# Antibody Fv designs against a Lapidilactobacillus DUF1934 protein

A loop tyrosine, met by both antibody chains, is the landmark of this site on the DUF1934 domain-containing protein from Lapidilactobacillus. Most of the site lies on strands that mix hydrophobic and charged side chains. All structures and binding outcomes here come from computation, and none from experiment.

Target: MVPHTAIQVQLTTKIDQGGVIETHQFTETGELTQKGTTLYLRYQEHQGEQPAVPVTFKLQTDQLLLTRGTTELRSQLLFQEQQTTTGQYQTVYGNLALTTQTTKFQVELDLPHLTGQIAVDYQLFSGDNLLGKYELRLIFNK

Starting Fv: VH: EVQLQQSGAELVKPGASVKISCKASGYTSTGYRANWVKQSRGKSLEWIGYISTSTGGTNYNQRFKGKATLTVDKSSSTAYIQLNSLTSEDSAVYYCARDPSYEIPFWAYWGQGTSVTVSS VL: DIVMTQTTSSLSASLGDRVTISCRASQDVNNLLNWYQQKPDGTVKLLLYYNTNLLSGVPSRFSGSGSGTDYSLTISNLEPEDIATYYCQQESYFPYTFGGGTKLEIK

The two are predicted to dock like this:
């Protein structure tokens, strides 16, 4: 059994869709769990009166799996540097298969001090159609 | 199930302003874009713009800048459109519509529409 | 602005028919093309998004096709509840724009 440790998480996602840029930022308390070479970072995202949305970052040596949401609305995106991978966007109205193209993948960890940074740049496609360009920046600390 | 409830019909005089609300109910994401659409009697739909309920960021159709002002109450995730300096050309049904979340846009949910009548 | 053209403004068909509603964009919209149904009472619903993705709860007799500038909505086995006006809408370029609508009536 691997212990879990409380952390502070700051997530910033810059989204460019059709030339219009929006920046989304969340600051949350979460937990960090290490299982072998795999690092799990979990937290609940909050906005106003809406129900909290669970978020999991599963970090391995050369890849990152981001899962956001519940059975009613869930996204699952796999990031591998300079790779194209398949993701999913599940809604009550059906599942949309996504193609994720990762153009930047940088991870800096200082686990003894419970700090780290993750930077991922990616593009999302439905088929061959570009849906948007994304810059994800996660910072965690004690 | 997500449902969008819009405020009721408005009968107003030329030159007045109105403010229409759109409130989501049911389980939703932590943020989405609320789009506003105008439909004049017997005509097609016209996109006015959207506002992000998480950021407050807006994107307007240039034709409606100065006529429409989009705002949001982030705590309740209620979106608003204010229409200023009303004329008979502003008489229409106004719809709100939203995507499931800010990540991927498609307008899965629509409000019932709000009729605005500008009487001479 | 991208002009969306539905050349057929009104269409009459019999129950059980297969109907096709056309939509043409003034330039390539990259399958970021949606179809909406507006019932006579004014209720608007999304039927299809990104050309071919059918919303859950929408009958499978509805389908989308096309690419580039030319798109179609097909309704097979027409039913009485399909009496409505159908709009296409593009999401590739701002401002988002709609077609003029095609009113479907049952003979």
């Amino acid at each position: 059994m691997v212990p879990h440790t409380a952390i502070q998480v700051q997530l910033t996602t810059k989204i460019d869709q059709g030339g219009v840029i929006e920046t989304h930022q969340f600051t949350e308390t979460g937990e960090l769990t290490q299982k072998g070479t795999t690092l799990y970072l979990r937290y609940q995202e909050h906005q106003g009166e809406q129900p909290a949305v669970p978020v999991t970052f599963k970090l391995q040596t050369d890849q990152l799996l981001l899962t956001r949401g519940t059975t009613e609305l869930r996204s699952q995106l796999l990031f591998q540097e300079q790779q194209t991978t398949t993701g999913q966007y599940q809604t009550v109205y059906g599942n949309l298969a996504l193609t994720t193209q990762t153009t930047k993948f940088q991870v800096e960890l200082d686990l003894p001090h419970l700090t780290g940074q993750i930077a991922v740049d990616y593009q999302l496609f439905s088929g061959d159609n570009l849906l948007g360009k994304y810059e994800l920046r996660l910072i965690f600390n004690k | 199930e997500v449902q969008l409830q819009q405020s009721g019909a408005e009968l107003v005089k030329p030159g007045a302003s109105v403010k229409i609300s759109c409130k989501a109910s049911g389980y939703t994401s932590t943020g989405y874009r609320a789009n506003w659409v105008k439909q004049s009697r017997g005509k097609s739909l016209e996109w006015i713009g959207y506002i992000s309920t998480s950021t407050g960021g807006t994107n307007y159709n240039q034709r409606f800048k100065g006529k429409a002002t989009l705002t949001v109450d982030k705590s309740s995730s209620t979106a608003y459109i204010q229409l200023n300096s009303l004329t008979s050309e502003d008489s229409a049904v106004y719809y709100c519509a939203r995507d499931p979340s800010y990540e991927i846009p498609f307008w899965a949910y629509w409000g019932q529409g709000t009729s605005v009548t500008v009487s001479s | 602005d991208i002009v969306m053209t539905q050349t057929t403004s009104s269409l009459s068909a019999s129950l059980g028919d297969r109907v096709t509603i056309s939509c043409r964009a003034s330039q390539d919209v990259n399958n970021l093309l949606n179809w909406y149904q507006q019932k006579p009472d004014g209720t608007v619903k999304l039927l299809l998004y990104y050309n071919t993705n059918l919303l859950s709860g929408v009958p499978s007799r509805f389908s989308g096709s096309g690419s580039g500038t030319d798109y179609s909505l097909t309704i097979s086995n027409l039913e009485p509840e399909d009496i409505a006006t159908y709009y296409c809408q593009q999401e590739s370029y701002f401002p988002y724009t709609f077609g003029g609508g095609t009113k479907l009536e049952i003979k």

H: and L: mark the binder's heavy and light chains, and target residues have no prefix. Numbering is sequential along each chain. The parent is the best design so far.

## 1. H:T28S + H:S101R + H:Y109H

In the model, H:T28S + H:S101R + H:Y109H makes the binder stickier toward the target. In CDR-H3, H:Arg101 gives up the serine's hydrogen bond to Tyr89, bonds to Ser75, and lies against Leu73 and the like-charged Arg68. H:His109 keeps the contact with Tyr93 and adds a hydrogen bond to it. In CDR-H1, H:Ser28 trades a bond to Gln50 for contact with Pro51. No single substitution can be credited, and all three carry forward.

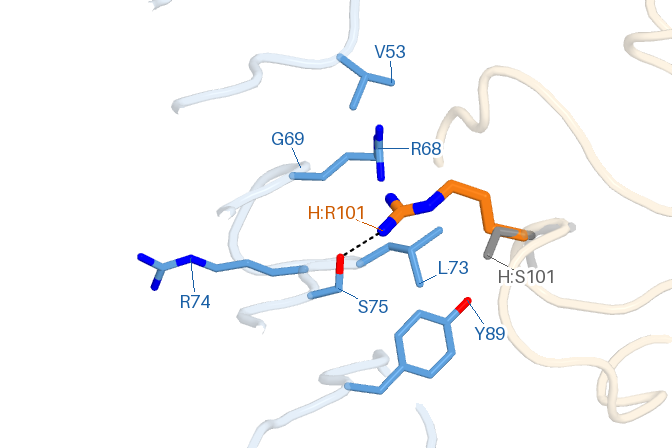
H:S101R near Arg68, Leu73, Ser75 and Tyr89, with the old side chain gray, the new one orange and target residues blue. Here and below, any dashes link polar atoms that lie close in one sampled model; the text follows the consensus of the predictions, so the two can differ.

## 2. H:E103N

Versus the parent, H:E103N is predicted to bind worse. In CDR-H3, H:Glu103 forms a salt bridge with Arg68 and backbone hydrogen bonds to Gln17 and Tyr134, whereas asparagine only rests against Tyr134. The lost negative charge probably matters with Arg68 and H:Arg101 so close together.

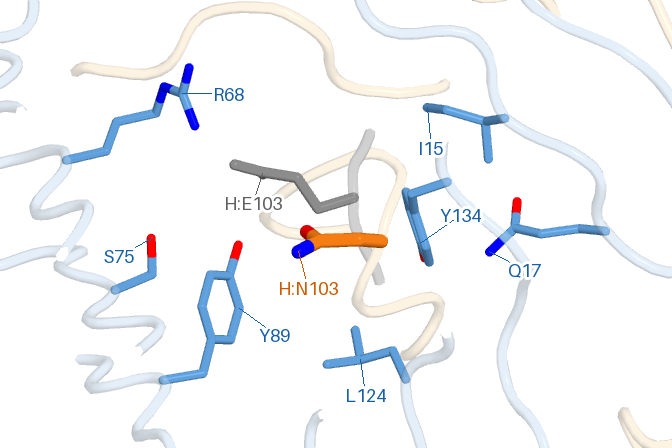
H:E103N with Gln17, Arg68 and Tyr134.

## 3. L:N53K

With L:N53K, predicted binding goes up. The CDR-L2 asparagine only grazes Leu96 and Ser126, while lysine packs against Leu96, plausibly through its long hydrocarbon stem. Heavy-chain contacts shift too, with new hydrogen bonds to Glu72 and Gln47 and the loss of the one to Ser75, so the gain may not be wholly local. This design becomes the parent.

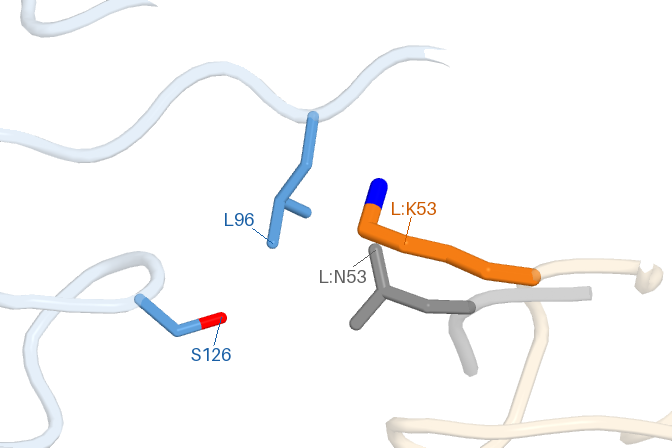
L:N53K beside Leu96 and Ser126.

## 4. H:S29E + H:G31I + H:T53I

With H:S29E + H:G31I + H:T53I, the design is expected to rank below the parent as a binder. Two marginal CDR-H1 positions gain contacts: H:Glu29 forms a salt bridge with Arg68, and H:Ile31 meets His24 and Phe26. However, H:Ile53 in CDR-H2 loses the threonine's hydrogen bond to Gln47, and H:Tyr102 leaves His24. The added bulk may displace better interactions.

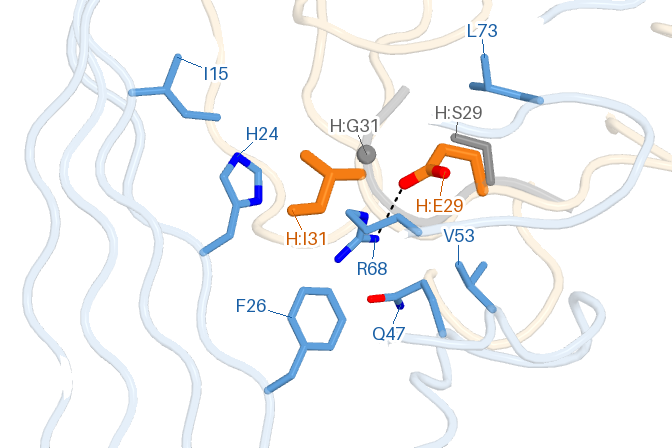
H:S29E and H:G31I with His24, Phe26 and Arg68.

## 5. H:S29L + H:R101K + L:N30F

H:S29L + H:R101K + L:N30F leaves the predicted hold on the target far looser. In the parent, H:Ser29 makes only glancing contacts, H:Arg101 lies against Arg68 and Leu73, and L:Asn30 in CDR-L1 bonds to Asn129 through its backbone. The variant cannot be placed reliably on the target, so its contacts offer no explanation.

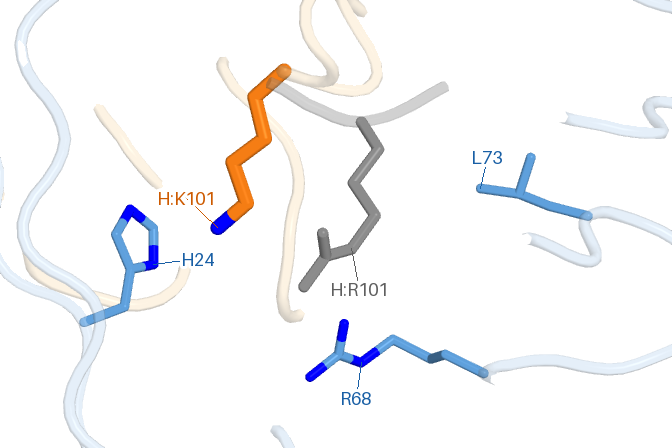
H:R101K laid onto the parent's pose, near His24, Arg68 and Leu73.

## 6. H:S28T + H:S29T + L:K53S

With H:S28T + H:S29T + L:K53S in place, computed binding is far weaker than the parent's. H:Thr28 lacks the serine's hydrogen bonds to Thr70 and Glu72, while H:Thr29 settles on Leu73. L:Ser53 no longer reaches Leu96, and light-chain packing on Asn129 and Leu131 also goes. Losses on both chains may add up.

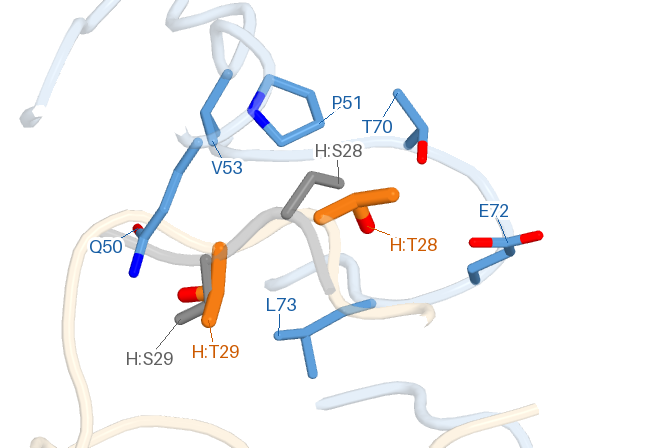
H:S28T and H:S29T with Thr70, Glu72 and Leu73.

## 7. H:F106L + L:N30Q + L:F94W

As modelled, H:F106L + L:N30Q + L:F94W renders the binder much less sticky. H:Leu106 in CDR-H3 loses the phenylalanine's faint contact with Tyr93, and L:Gln30 loses the backbone hydrogen bond to Asn129. In CDR-L3, L:Trp94 meets Val20 as phenylalanine does, so the larger ring finds no new partner. The cost cannot be assigned to one substitution.

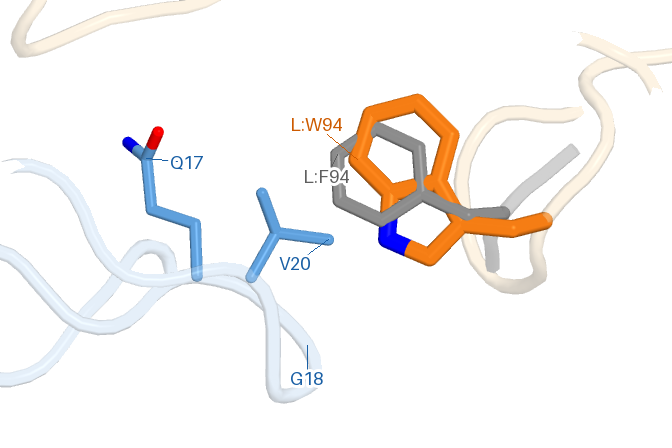
L:F94W near Gln17, Gly18 and Val20.

## 8. H:G57F

Compared with the parent, H:G57F is predicted to bind better. The CDR-H2 glycine has no lasting contact, whereas phenylalanine covers Val20, Ile21 and Glu22, probably burying nonpolar surface along that strand. H:Ser52 gains a hydrogen bond to Glu22, and H:Ser28 switches its bond from Glu72 to the Pro51 backbone. The substitution carries forward.

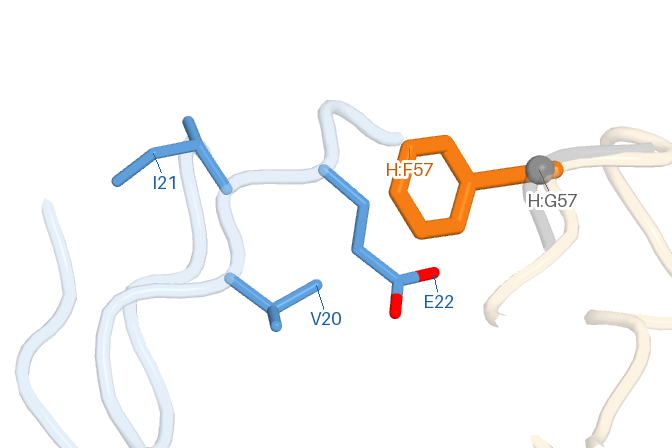
H:G57F with Val20, Ile21 and Glu22.

## 9. H:S29F

On substituting H:S29F, predicted binding drops sharply. The ring reaches Leu73, but the backbone hydrogen bond from H:Ser29 to Gln50 disappears. So do the H:Ser28 bond to Pro51 and the packing of H:Thr30 on Glu45. A small residue here seems to let CDR-H1 seat properly, consistent with the poorer designs containing glutamate, leucine or threonine.

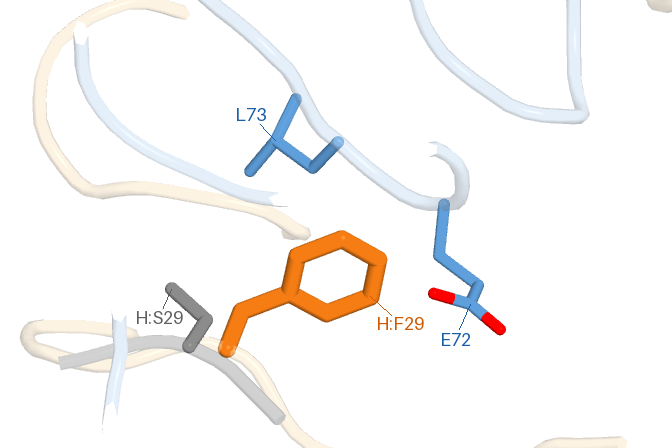
H:S29F near Glu72 and Leu73.

## 10. H:S52R

With H:S52R, the design is expected to fall below the parent as a binder. Arginine replaces the serine's hydrogen bond to Glu22 with a salt bridge and touches His24. Meanwhile H:Ser29 loses Gln50, and H:Thr30 loses its packing on Phe26 and Glu45. Fitting a long side chain into CDR-H2 appears to disturb CDR-H1.

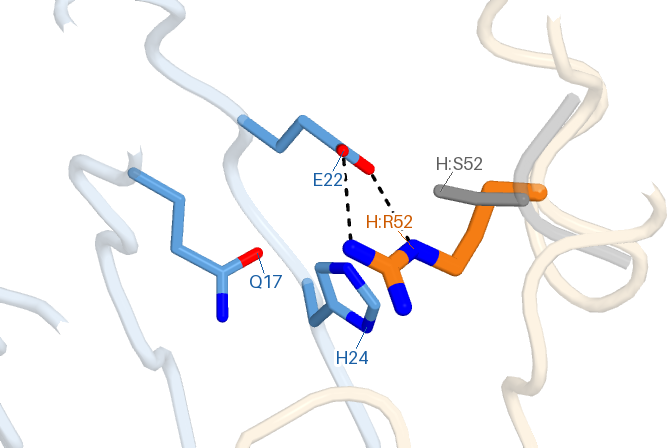
H:S52R with Gln17, Glu22 and His24.

## 11. H:S52V + H:S54R + H:F57Y

H:S52V + H:S54R + H:F57Y loosens the modelled hold relative to the parent. H:Val52 touches His24 but cannot hydrogen-bond to Glu22. H:Arg54 exchanges a bond to His24 for bonds to the Gln25 and His46 backbones, and H:Tyr57 misses Ile21. The new contacts apparently fail to repay these losses and those of the CDR-H1 bonds to Gln50 and Pro51.

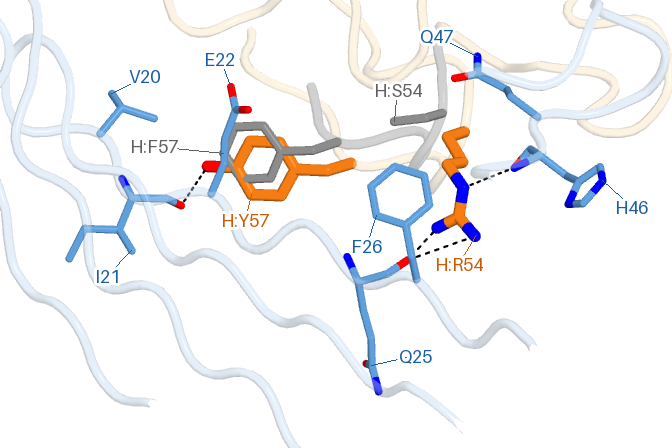
H:S54R and H:F57Y with Val20, Ile21, Glu22, Gln25 and His46.

## 12. H:F57I

With H:F57I in place, predicted binding is weaker than the parent's. Isoleucine keeps Glu22 but loses Val20 and Ile21, and the CDR-H1 bonds to Gln50 and Pro51 again disappear. Hydrophobicity alone seems insufficient without the reach of the flat ring.

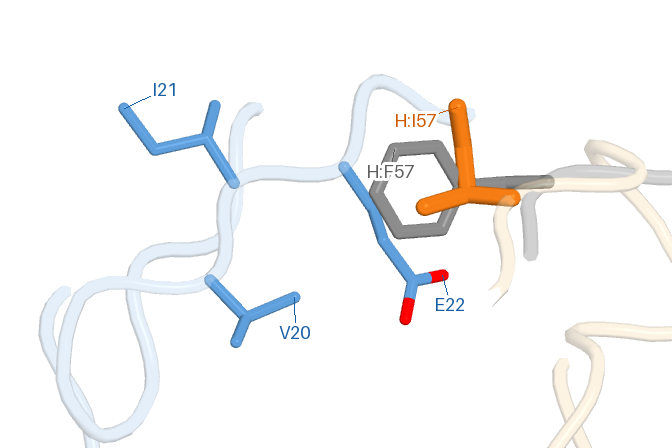
H:F57I beside Val20, Ile21 and Glu22.

## 13. H:T30H

In the model, H:T30H leaves the binder about as sticky as before. Threonine contacts Phe26, Glu45 and Val53 and hydrogen-bonds to Glu45. Histidine loses Phe26 and that bond, but adds His46, Gln47 and a bond to the Pro51 backbone, while H:Ser28 and H:Ser29 lose their hydrogen bonds. Gains and losses plausibly cancel, and the parent keeps threonine.

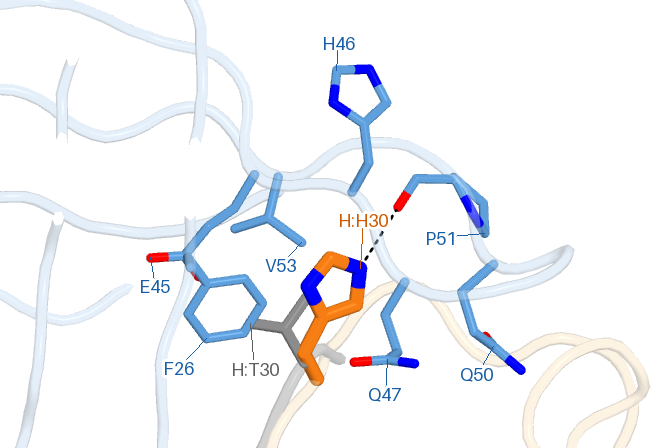
H:T30H among Phe26, Glu45, His46, Gln47, Pro51 and Val53.

## 14. H:R101E

Versus the parent, H:R101E is predicted to bind far worse. Glutamate removes the like-charge pairing with Arg68 but forms no salt bridge, retaining only Leu73. CDR-H1 also loses contacts with Phe26, Gln50 and Pro51. Arginine's packing may outweigh its repulsion, and a second acid near H:Glu103 may be unfavorable.

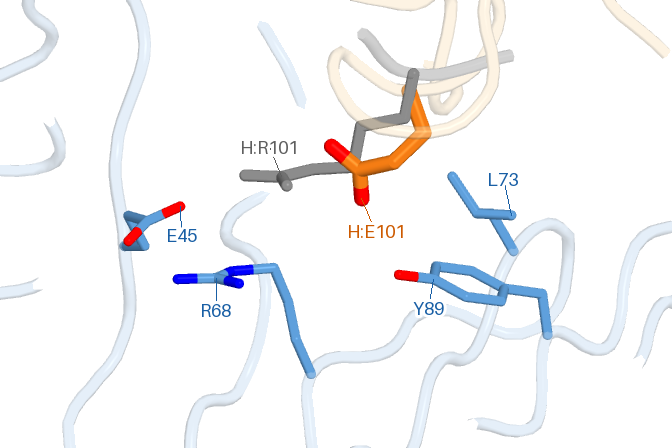
H:R101E with Glu45, Arg68, Leu73 and Tyr89.

## What the target wants

Design 8 is the best overall and is predicted to bind far better than the start. It carries H:T28S + H:G57F + H:S101R + H:Y109H + L:N53K.

Final Fv: VH: EVQLQQSGAELVKPGASVKISCKASGYSSTGYRANWVKQSRGKSLEWIGYISTSTGFTNYNQRFKGKATLTVDKSSSTAYIQLNSLTSEDSAVYYCARDPRYEIPFWAHWGQGTSVTVSS VL: DIVMTQTTSSLSASLGDRVTISCRASQDVNNLLNWYQQKPDGTVKLLLYYNTKLLSGVPSRFSGSGSGTDYSLTISNLEPEDIATYYCQQESYFPYTFGGGTKLEIK

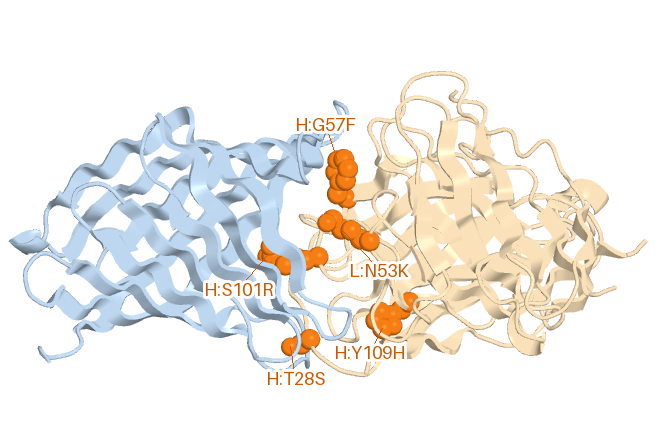
The final complex, with the target pale blue, the binder pale orange and side chains that differ from the start as orange spheres.

In CDR-H3, the predictions favor the long H:Arg101 against Arg68 and Leu73, together with the acidic H:Glu103, which in the final model lies against Tyr89, Leu124 and Tyr134. They also favor a phenyl ring at H:57 across Val20 to Glu22, and a long side chain at L:53 reaching Leu96. H:His109 on Tyr93 and L:Asn30 on Asn129 supply hydrogen bonds, though neither is tested alone.

At H:29 and H:52 the predictions favor small serines, while H:30 accepts threonine or histidine. They argue against enlarging those serines, neutralizing H:103 or reversing the charge at H:101. A new salt bridge or hydrophobic contact is worth weighing against what neighboring loops lose, particularly CDR-H1.